# A nanobody against the ribonuclease VapC

The target is the ribonuclease VapC from the archaeal family Thermococcaceae.

Target sequence: MKVYVDVNVLYYFLTANEEFGERARDLLERYSGNMITSALTVWQLYILFRRQKTKLNITDILLDLGIEVVPLTMEILRNAERCKKLDFDDALHYATMRAHGIRTILSNDKDFDKVDVERVF

The site is made mainly of helices and loops. It offers the target's hydrophobic Phe13, Leu14, Leu28, Phe49, Leu56 and Leu65, alongside its charged Glu18, Glu22, Arg25 and Asp64. The binder is a 122-residue nanobody that meets this surface with its CDR2 and CDR3 loops.

Starting binder sequence: QVQLVESGGGLVQAGGSLRLSCAASGSTLDFGPTGWYRQAPGKQRELVAVIAFVGFTRYADSVEGRSTISSDNAKNTVYLQLSSLKPEDTAVYYCNAELYPRRNMLKSKNYWGQGTQVTVSS

Folding the sequences together gives this model.
């Protein structure tokens, strides 16, 4: 069973966040081999790390984590626009989950409790 | 068997500098999050500096501005540069790192080195 990985879990892991880094690592290990995320997530990570002086290859990092990255399609974009319960970024993640039949999200963002998914953190 | 080996410690006068090195034996493993810790006599081990996967660094208040943690991927080594050393920096310095096989960052294990003594004289 595949799970969707939200950007905040990846961020906590990659930065070794003092409060949530170990929790994020445990989640990624628990679902290893069964993880999917969006091309949006890759973009979000580049934005979050834009001030780093070292050039980062986020796509290589996701490959090394064993996380499948799926495209952001026009259908997903249109479905996200129809979602009234989430802001647009979260709506894109949710619409991507729907497009791939994924019901579980690894996320510290409680806004996902507003929609029909299981949030694990 | 994989080992972390610290080096670069020694006796140095106050105001001096040292560069500590942490190297992994075992050529197939890469460094993940790595920290330097120190333990003075009669005290608990404390964090000095951490470098995360993406190069984020974090420093204890006591060494901020006088230390730099960095990595050299080609040498598979993590460094701690200490400058403006004070007698209070006298301690055994330990490297703690997660080491992982390439292409599987989640199969990492956590390792401690044996420590390297830093002694700062007045």
């Amino acid at each position: 069973m595949k799970v969707y990985v939200d950007v905040n879990v990846l961020y906590y892991f990659l930065t070794a966040n003092e409060e949530f880094g170990e929790r994020a690592r445990d989640l990624l290990e628990r679902y290893s081999g069964n993880m999917i995320t969006s091309a949006l997530t890759v973009w979000q990570l580049y934005i979050l790390f834009r001030r780093q002086k070292t050039k980062l290859n986020i796509t290589d990092i996701l490959l090394d984590l064993g996380i499948e990255v799926v495209p952001l399609t026009m259908e997903i974009l249109r479905n996200a626009e129809r979602c009234k319960k989430l802001d647009f970024d979260d709506a894109l993640h949710y619409a991507t989950m729907r497009a791939h039949g994924i019901r579980t999200i690894l996320s510290n963002d409680k806004d996902f409790d507003k929609v029909d998914v299981e949030r694990v953190f | 068997q994989v080992q972390l080996v610290e080096s670069g410690g020694g006796l140095v006068q106050a105001g001096g500098s040292l560069r500590l090195s942490c190297a992994a034996s075992g050529s197939t493993l890469d460094f993940g999050p790595t920290g330097w810790y120190r333990q003075a006599p009669g005290k608990q081990r404390e964090l000095v500096a951490v470098i995360a996967f993406v190069g984020f660094t974090r420093y204890a208040d006591s060494v901020e501005g006088r230390s730099t943690i960095s990595s050299d991927n080609a040498k598979n080594t993590v460094y701690l540069q200490l400058s403006s050393l004070k007698p209070e920096d006298t301690a055994v310095y330990y490297c703690n790192a997660e080491l992982y096989p390439r292409r599987n960052m989640l199969k990492s294990k956590n390792y401690w080195g044996q420590g390297t003594q830093v002694t700062v004289s007045s």

Numbering is sequential along each chain and follows no antibody scheme. All structures and binding outcomes here are computed, and none has been measured. Each trial mutates the parent, the best design so far, and is compared with it.

## Around the three CDR loops

Trial 1 combines P33G, A52D and G55D. The binder's Pro33, in CDR1, has no steady target contact. In CDR2, Ala52 rests against the target's Thr15 and Ala16, and Gly55 grazes Gln52. Are these mutations a help, a hindrance or neither?

Prediction: a large hindrance. No reliable pose emerges. A charge may fit badly in the small space at position 52, but three simultaneous changes leave the cause open.

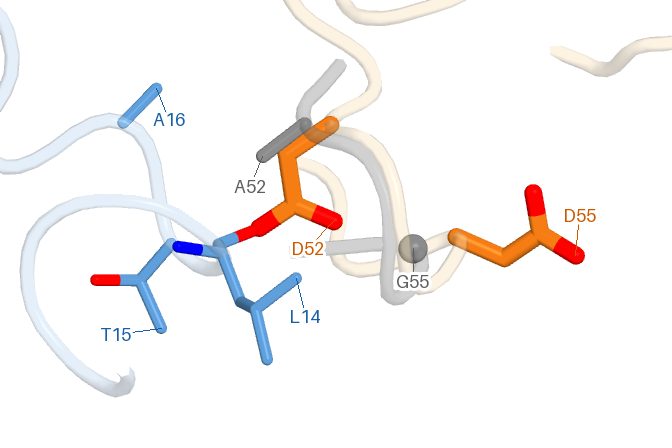
A52D and G55D near the target's Leu14, Thr15 and Ala16, with old side chains in gray, new ones in orange and target residues in blue. These views use one predicted model apiece and draw its polar contacts as dashes; a bond that most other predictions lack is treated as absent in the text.

Trial 2 makes R103H in CDR3, where the arginine only brushes the target's Asp64. How does it look for binding?

Prediction: poor, as binding deteriorates. The complex becomes uncertain, which so light a contact does not readily explain.

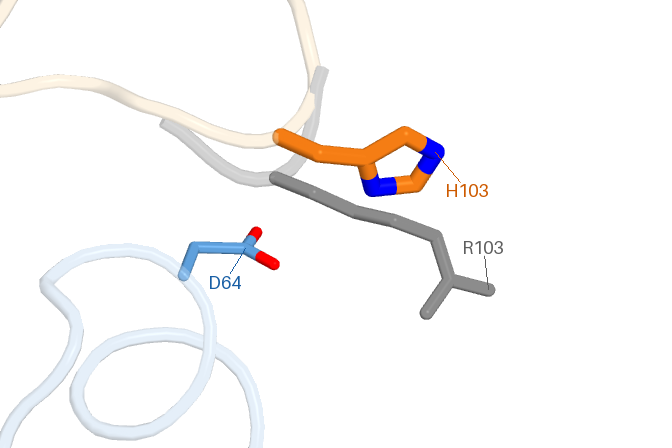
R103H beside the target's Asp64.

Trial 3 makes L106I in CDR3, where the leucine lies against the target's Leu28 and Leu65. Is this harmful or helpful?

Prediction: harmful, apparently. The binder cannot be placed with confidence. Isoleucine is just as greasy but branches closer to the backbone, so shape probably matters here.

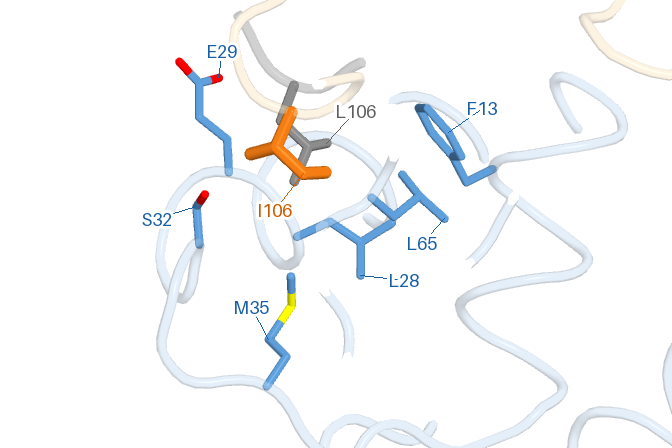
L106I among the target's Phe13, Leu28 and Leu65.

Trial 4, R103Y, puts an aromatic ring in place of the arginine that skims the target's Asp64. Does binding drop?

Prediction: yes, it drops. There is no dependable pose. Both histidine and tyrosine give up a full positive charge near an acid, which may matter in this parent, though that is only a guess.

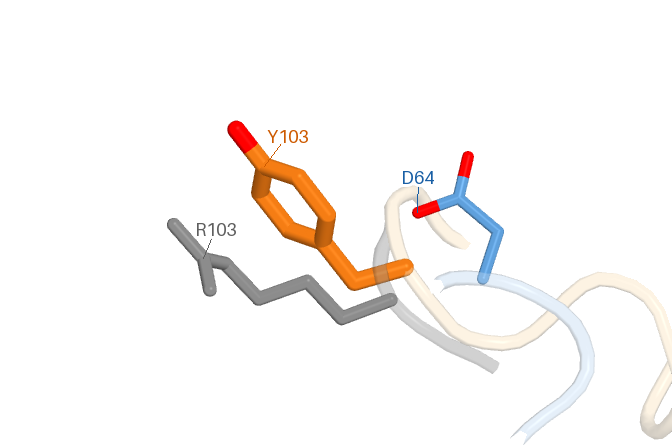
R103Y beside the target's Asp64.

Trial 5 combines G55L, E98D and L106P. The binder's Gly55 grazes the target's Gln52, and Leu106 touches Leu28 and Leu65. Glu98, in CDR3, forms a salt bridge with the target's Arg25 while sitting near the like-charged Glu22. Does this set make the binder stickier?

Prediction: no, far less sticky. The pose is unresolved. Proline could distort CDR3 and remove leucine's packing, but its effect cannot be separated from the other two.

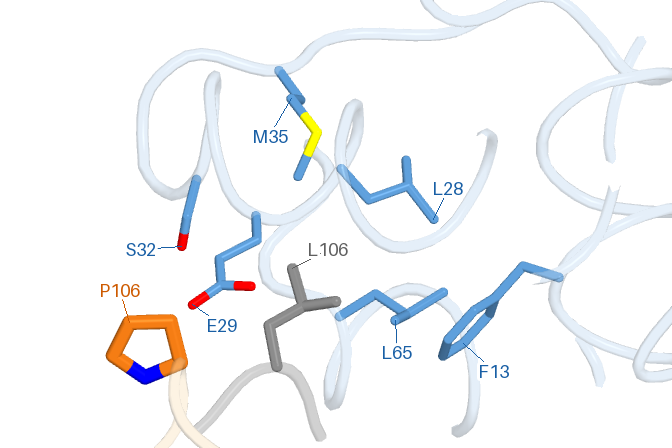
L106P, laid onto the parent's pose, near the target's Phe13, Leu28 and Leu65.

## The CDR2 flank

Trial 6 makes F56M. The binder's phenylalanine presses on the target's Thr15, Phe49 and Gln52. What is your verdict: help, hindrance or neither?

Prediction: a hindrance. No trustworthy complex results. Methionine is hydrophobic but flexible, and may be a poor substitute for a flat, rigid ring.

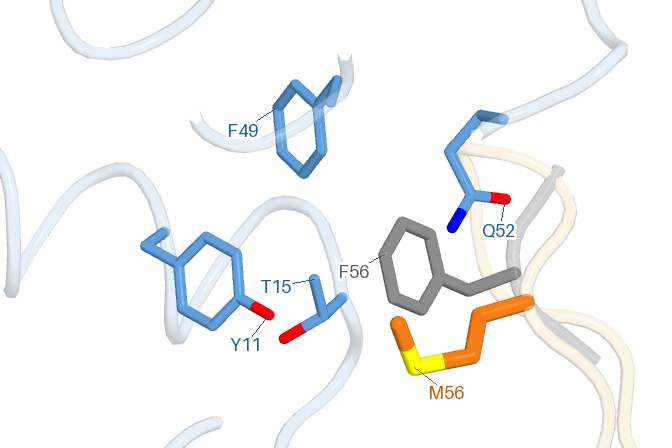
F56M near the target's Tyr11, Thr15, Phe49 and Gln52.

Trial 7 makes R58S in CDR2, where the arginine lies along the target's Glu18. What is the outlook for binding?

Prediction: poor, with weaker binding. The binder's placement is unclear. Serine probably lacks both the reach and the charge to complement the glutamate.

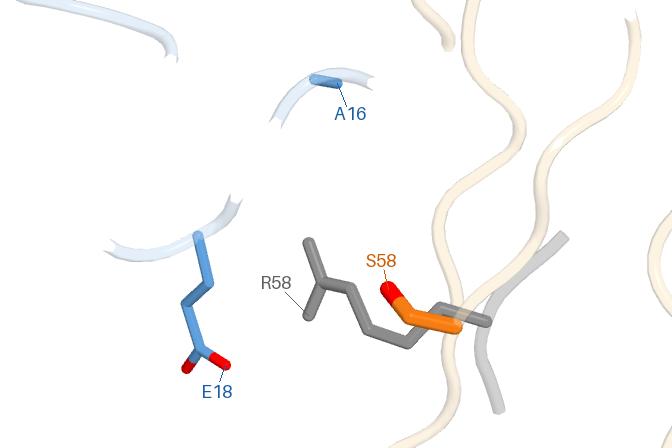
R58S near the target's Ala16 and Glu18.

## CDR3 and the helices facing it

Trial 8, L106Y, enlarges the binder residue that meets the target's Leu28 and Leu65. Harmful or helpful?

Prediction: harmful, it seems. No convincing pose is found. Together with the isoleucine result, this suggests a snug hydrophobic spot that suits leucine's particular size and branching.

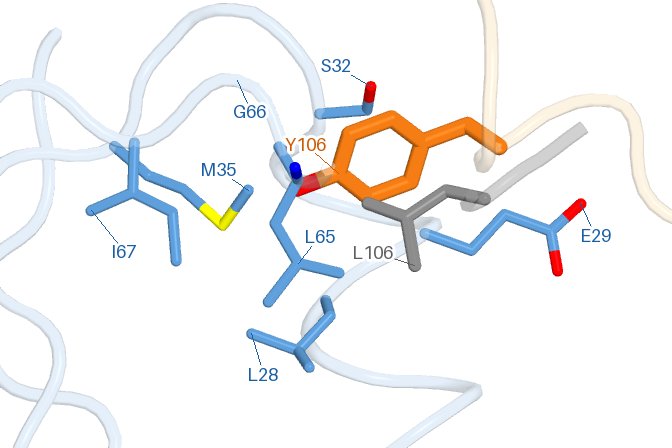
L106Y, laid onto the parent's pose, near the target's Leu28, Ser32, Met35 and Leu65.

Trial 9 makes N104R, replacing an asparagine that hardly reaches the target's Asp64. Judge this variant: does binding fall?

Prediction: no, it holds steady. The arginine makes equally marginal contact, so a nearby opposite charge evidently need not yield a salt bridge. The starting design remains the parent.

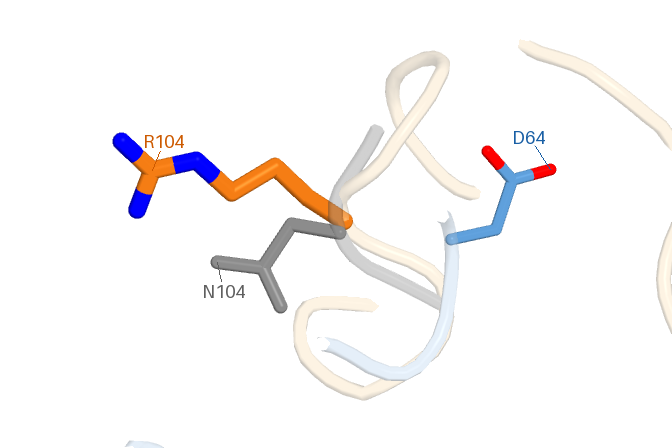
N104R beside the target's Asp64.

## CDR2 and the target's Phe49 region

Trial 10 makes V54L. The binder's valine touches the target's Leu14, Phe49 and Leu56. Is the mutant stickier?

Prediction: yes, stickier. Leu54 packs against Phe49 and Ile61, and its backbone hydrogen-bonds to the target's Thr54. Elsewhere, the binder's Pro33 picks up Ala16 and its Met105 picks up Ile61. The longer side chain probably reaches further into this hydrophobic patch. V54L is carried forward.

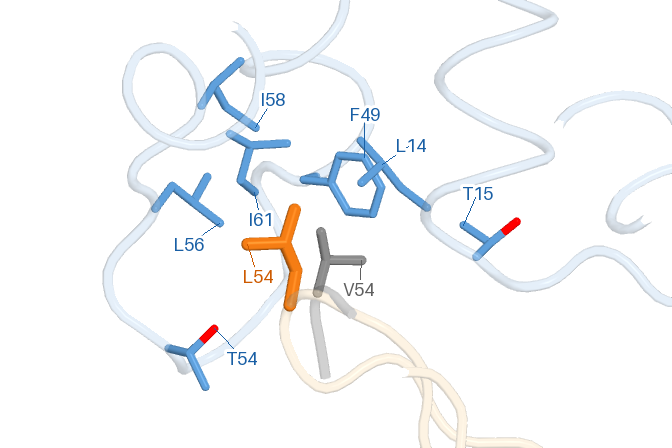
V54L among the target's Leu14, Phe49, Thr54, Leu56 and Ile61.

Trial 11 makes G55D alone, at the glycine that lightly touches the target's Gln52. Would you call it a help, a hindrance or neither?

Prediction: a large help. Asp55 leans on the target's Thr54, and the backbones of both Asp55 and Leu54 hydrogen-bond to Gln52. Replacing flexible glycine may settle the loop against this polar edge. The result casts suspicion on P33G or A52D in trial 1, although that parent was different. G55D joins the parent.

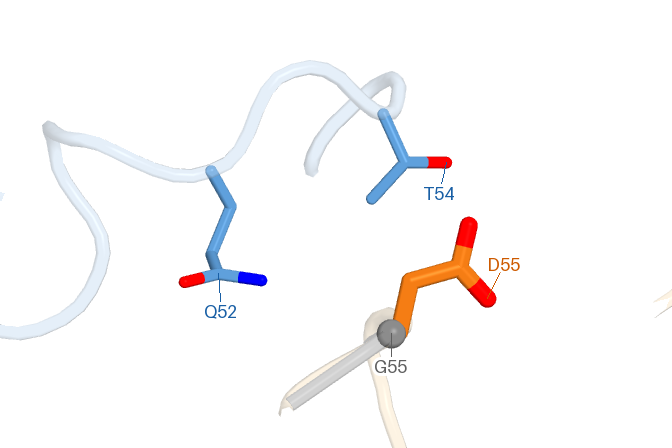
G55D beside the target's Gln52 and Thr54.

Trial 12 makes L54Y. The binder's Leu54 now sits against the target's Phe49, Leu56 and Ile61, with its backbone bonded to Gln52. How does tyrosine look here?

Prediction: poor, since binding declines. Tyr54 keeps Phe49, Leu56 and the backbone bond, trades Ile61 for Ile58, and hydrogen-bonds to Asn57. The binder's Asp55 switches from packing on Thr54 to hydrogen-bonding with it, and Met105 gains Phe13. Extra hydrogen bonds do not guarantee a gain, and the patch seems to prefer a medium aliphatic side chain.

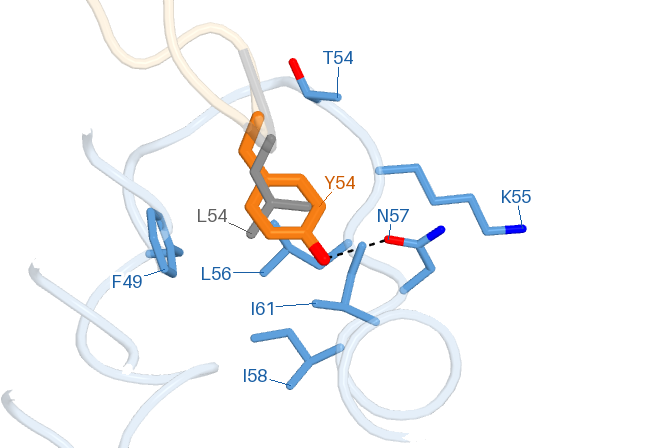
L54Y near the target's Phe49, Leu56, Asn57, Ile58 and Ile61.

## Around the target's Phe13, Arg25 and Asp64

Trial 13 combines P33N, F53L and L106D. The binder's Pro33 touches the target's Ala16, and Leu106 contacts Phe13, Leu28 and Leu65. Phe53, in CDR2, covers Phe13 and Leu14 and shares a backbone-to-backbone hydrogen bond with Leu14. Is the combination harmful or helpful?

Prediction: very harmful, apparently. No credible pose remains. Burying an aspartate among hydrophobic residues is a plausible cause, though either of the other mutations could contribute.

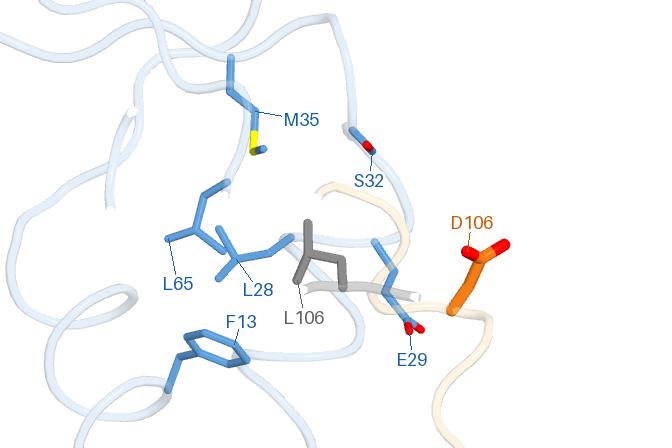
L106D, laid onto the parent's pose, near the target's Phe13, Leu28 and Leu65.

Trial 14 combines F53Y, E98D and K107D. The binder's Phe53 sits on the target's Phe13 and Leu14, Glu98 pairs with Arg25, and Lys107 in CDR3 has no lasting contact. Does binding drop?

Prediction: no, it climbs. Tyr53 preserves the packing and the backbone bond, while Asp107 stays free of steady contacts. Asp98 loses the salt bridge and lies near the like-charged Glu22. The binder's Phe56 gains contact with Phe49, and Met105 with Phe13. These shifts do not clearly explain the gain, and no single mutation can be credited. All three enter the parent.

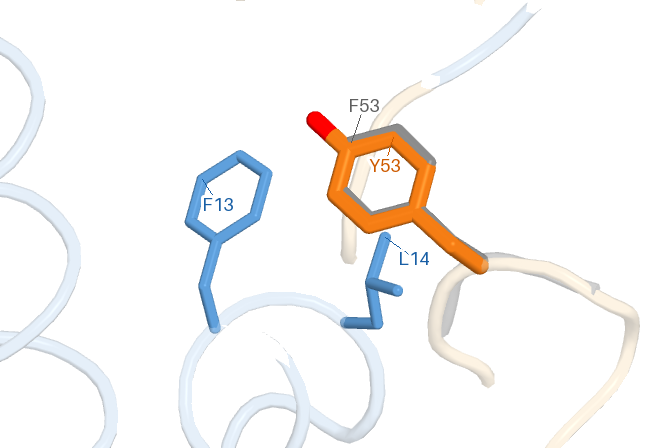
F53Y against the target's Phe13 and Leu14.

Trial 15 makes R103Y in this parent, whose arginine rests on the target's Asp64. Does it make the binder stickier?

Prediction: no, about equally sticky. Tyr103 only skims Asp64, and the binder's Phe56 loses contact with Phe49. The mutation is not kept. Its contrast with trial 4 suggests that a better-anchored binder depends less on this arginine.

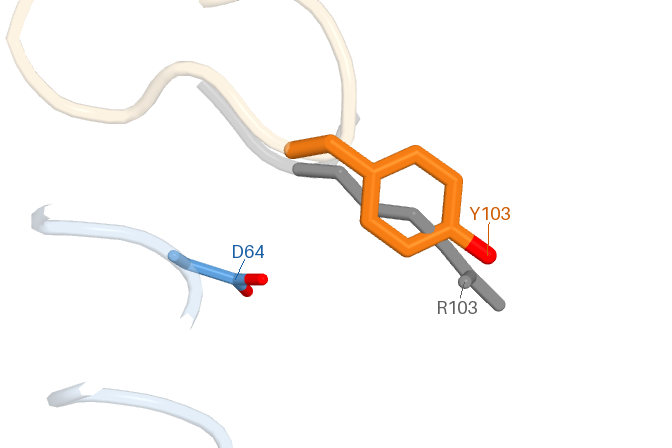
R103Y next to the target's Asp64.

## Between the target's Thr15 and Phe49

Trial 16 makes F56Q, replacing the binder's ring that lies against the target's Thr15 and Phe49. Is your verdict help, hindrance or neither?

Prediction: a large hindrance. Gln56 touches the same residues, and the binder's Asp55 adds a hydrogen bond to Thr54, so the contacts alone do not explain the loss. A polar amide presumably covers this surface less well than a ring.

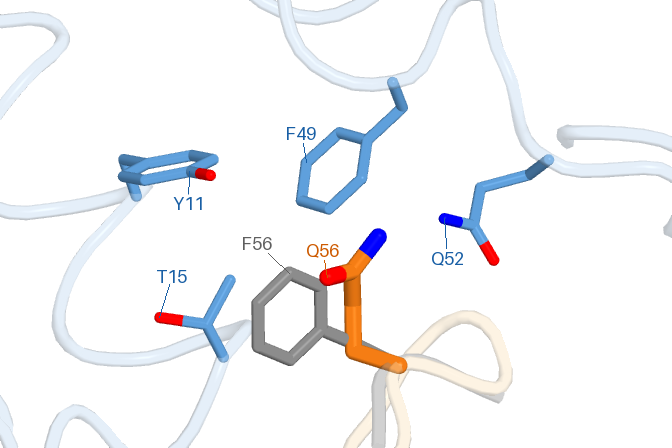
F56Q near the target's Tyr11, Thr15, Phe49 and Gln52.

Trial 17 makes F56Y, adding a hydroxyl to that same ring beside the target's Thr15 and Phe49. How does it look for binding?

Prediction: unremarkable, with binding about unchanged. Tyr56 keeps both contacts. Set against methionine and glutamine, this suggests that the aromatic ring is what counts. The parent keeps phenylalanine.

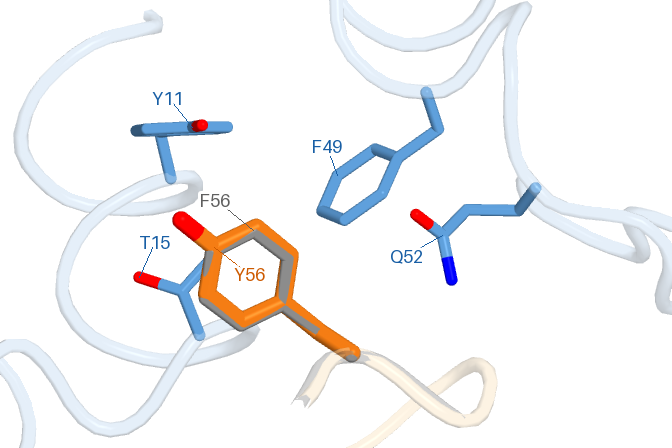
F56Y near the target's Tyr11, Thr15, Phe49 and Gln52.

## The whole interface

The best design comes from trial 14 and carries F53Y, V54L, G55D, E98D and K107D. It has a confidently modelled interface and is predicted to bind far better than the starting design.

Final binder sequence: QVQLVESGGGLVQAGGSLRLSCAASGSTLDFGPTGWYRQAPGKQRELVAVIAYLDFTRYADSVEGRSTISSDNAKNTVYLQLSSLKPEDTAVYYCNADLYPRRNMLDSKNYWGQGTQVTVSS

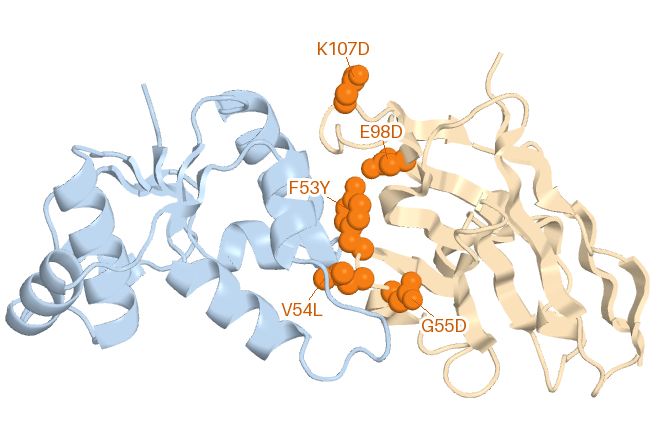
The whole final complex, with the target in pale blue, the binder in pale orange and side chains that differ from the start as orange spheres.

The predictions favor a CDR2 that pairs hydrophobic packing with backbone hydrogen bonds. They favor leucine at binder position 54, against the target's Phe49, Leu56 and Ile61, and aspartate at 55, beside Gln52 and Thr54. Position 56 wants phenylalanine or tyrosine against Thr15 and Phe49, and position 58 does better with arginine than serine beside Glu18. An aromatic residue at 53 covers Phe13 and Leu14 in every successive parent.

In CDR3, they favor leucine at 106, against the target's Phe13, Leu28 and Leu65. The binder's Met105 and Ser108 add packing and hydrogen bonds, respectively, but are untested. The salt bridge from position 98 appears dispensable, at least alongside F53Y and K107D. Position 104 tolerates arginine, while the value of Arg103 depends on the parent.

The predictions argue against tyrosine at 54, non-aromatic residues at 56, and isoleucine or tyrosine at 106. Aspartate at 52 and proline or aspartate at 106 are also suspect, though each appears only in combination with other mutations.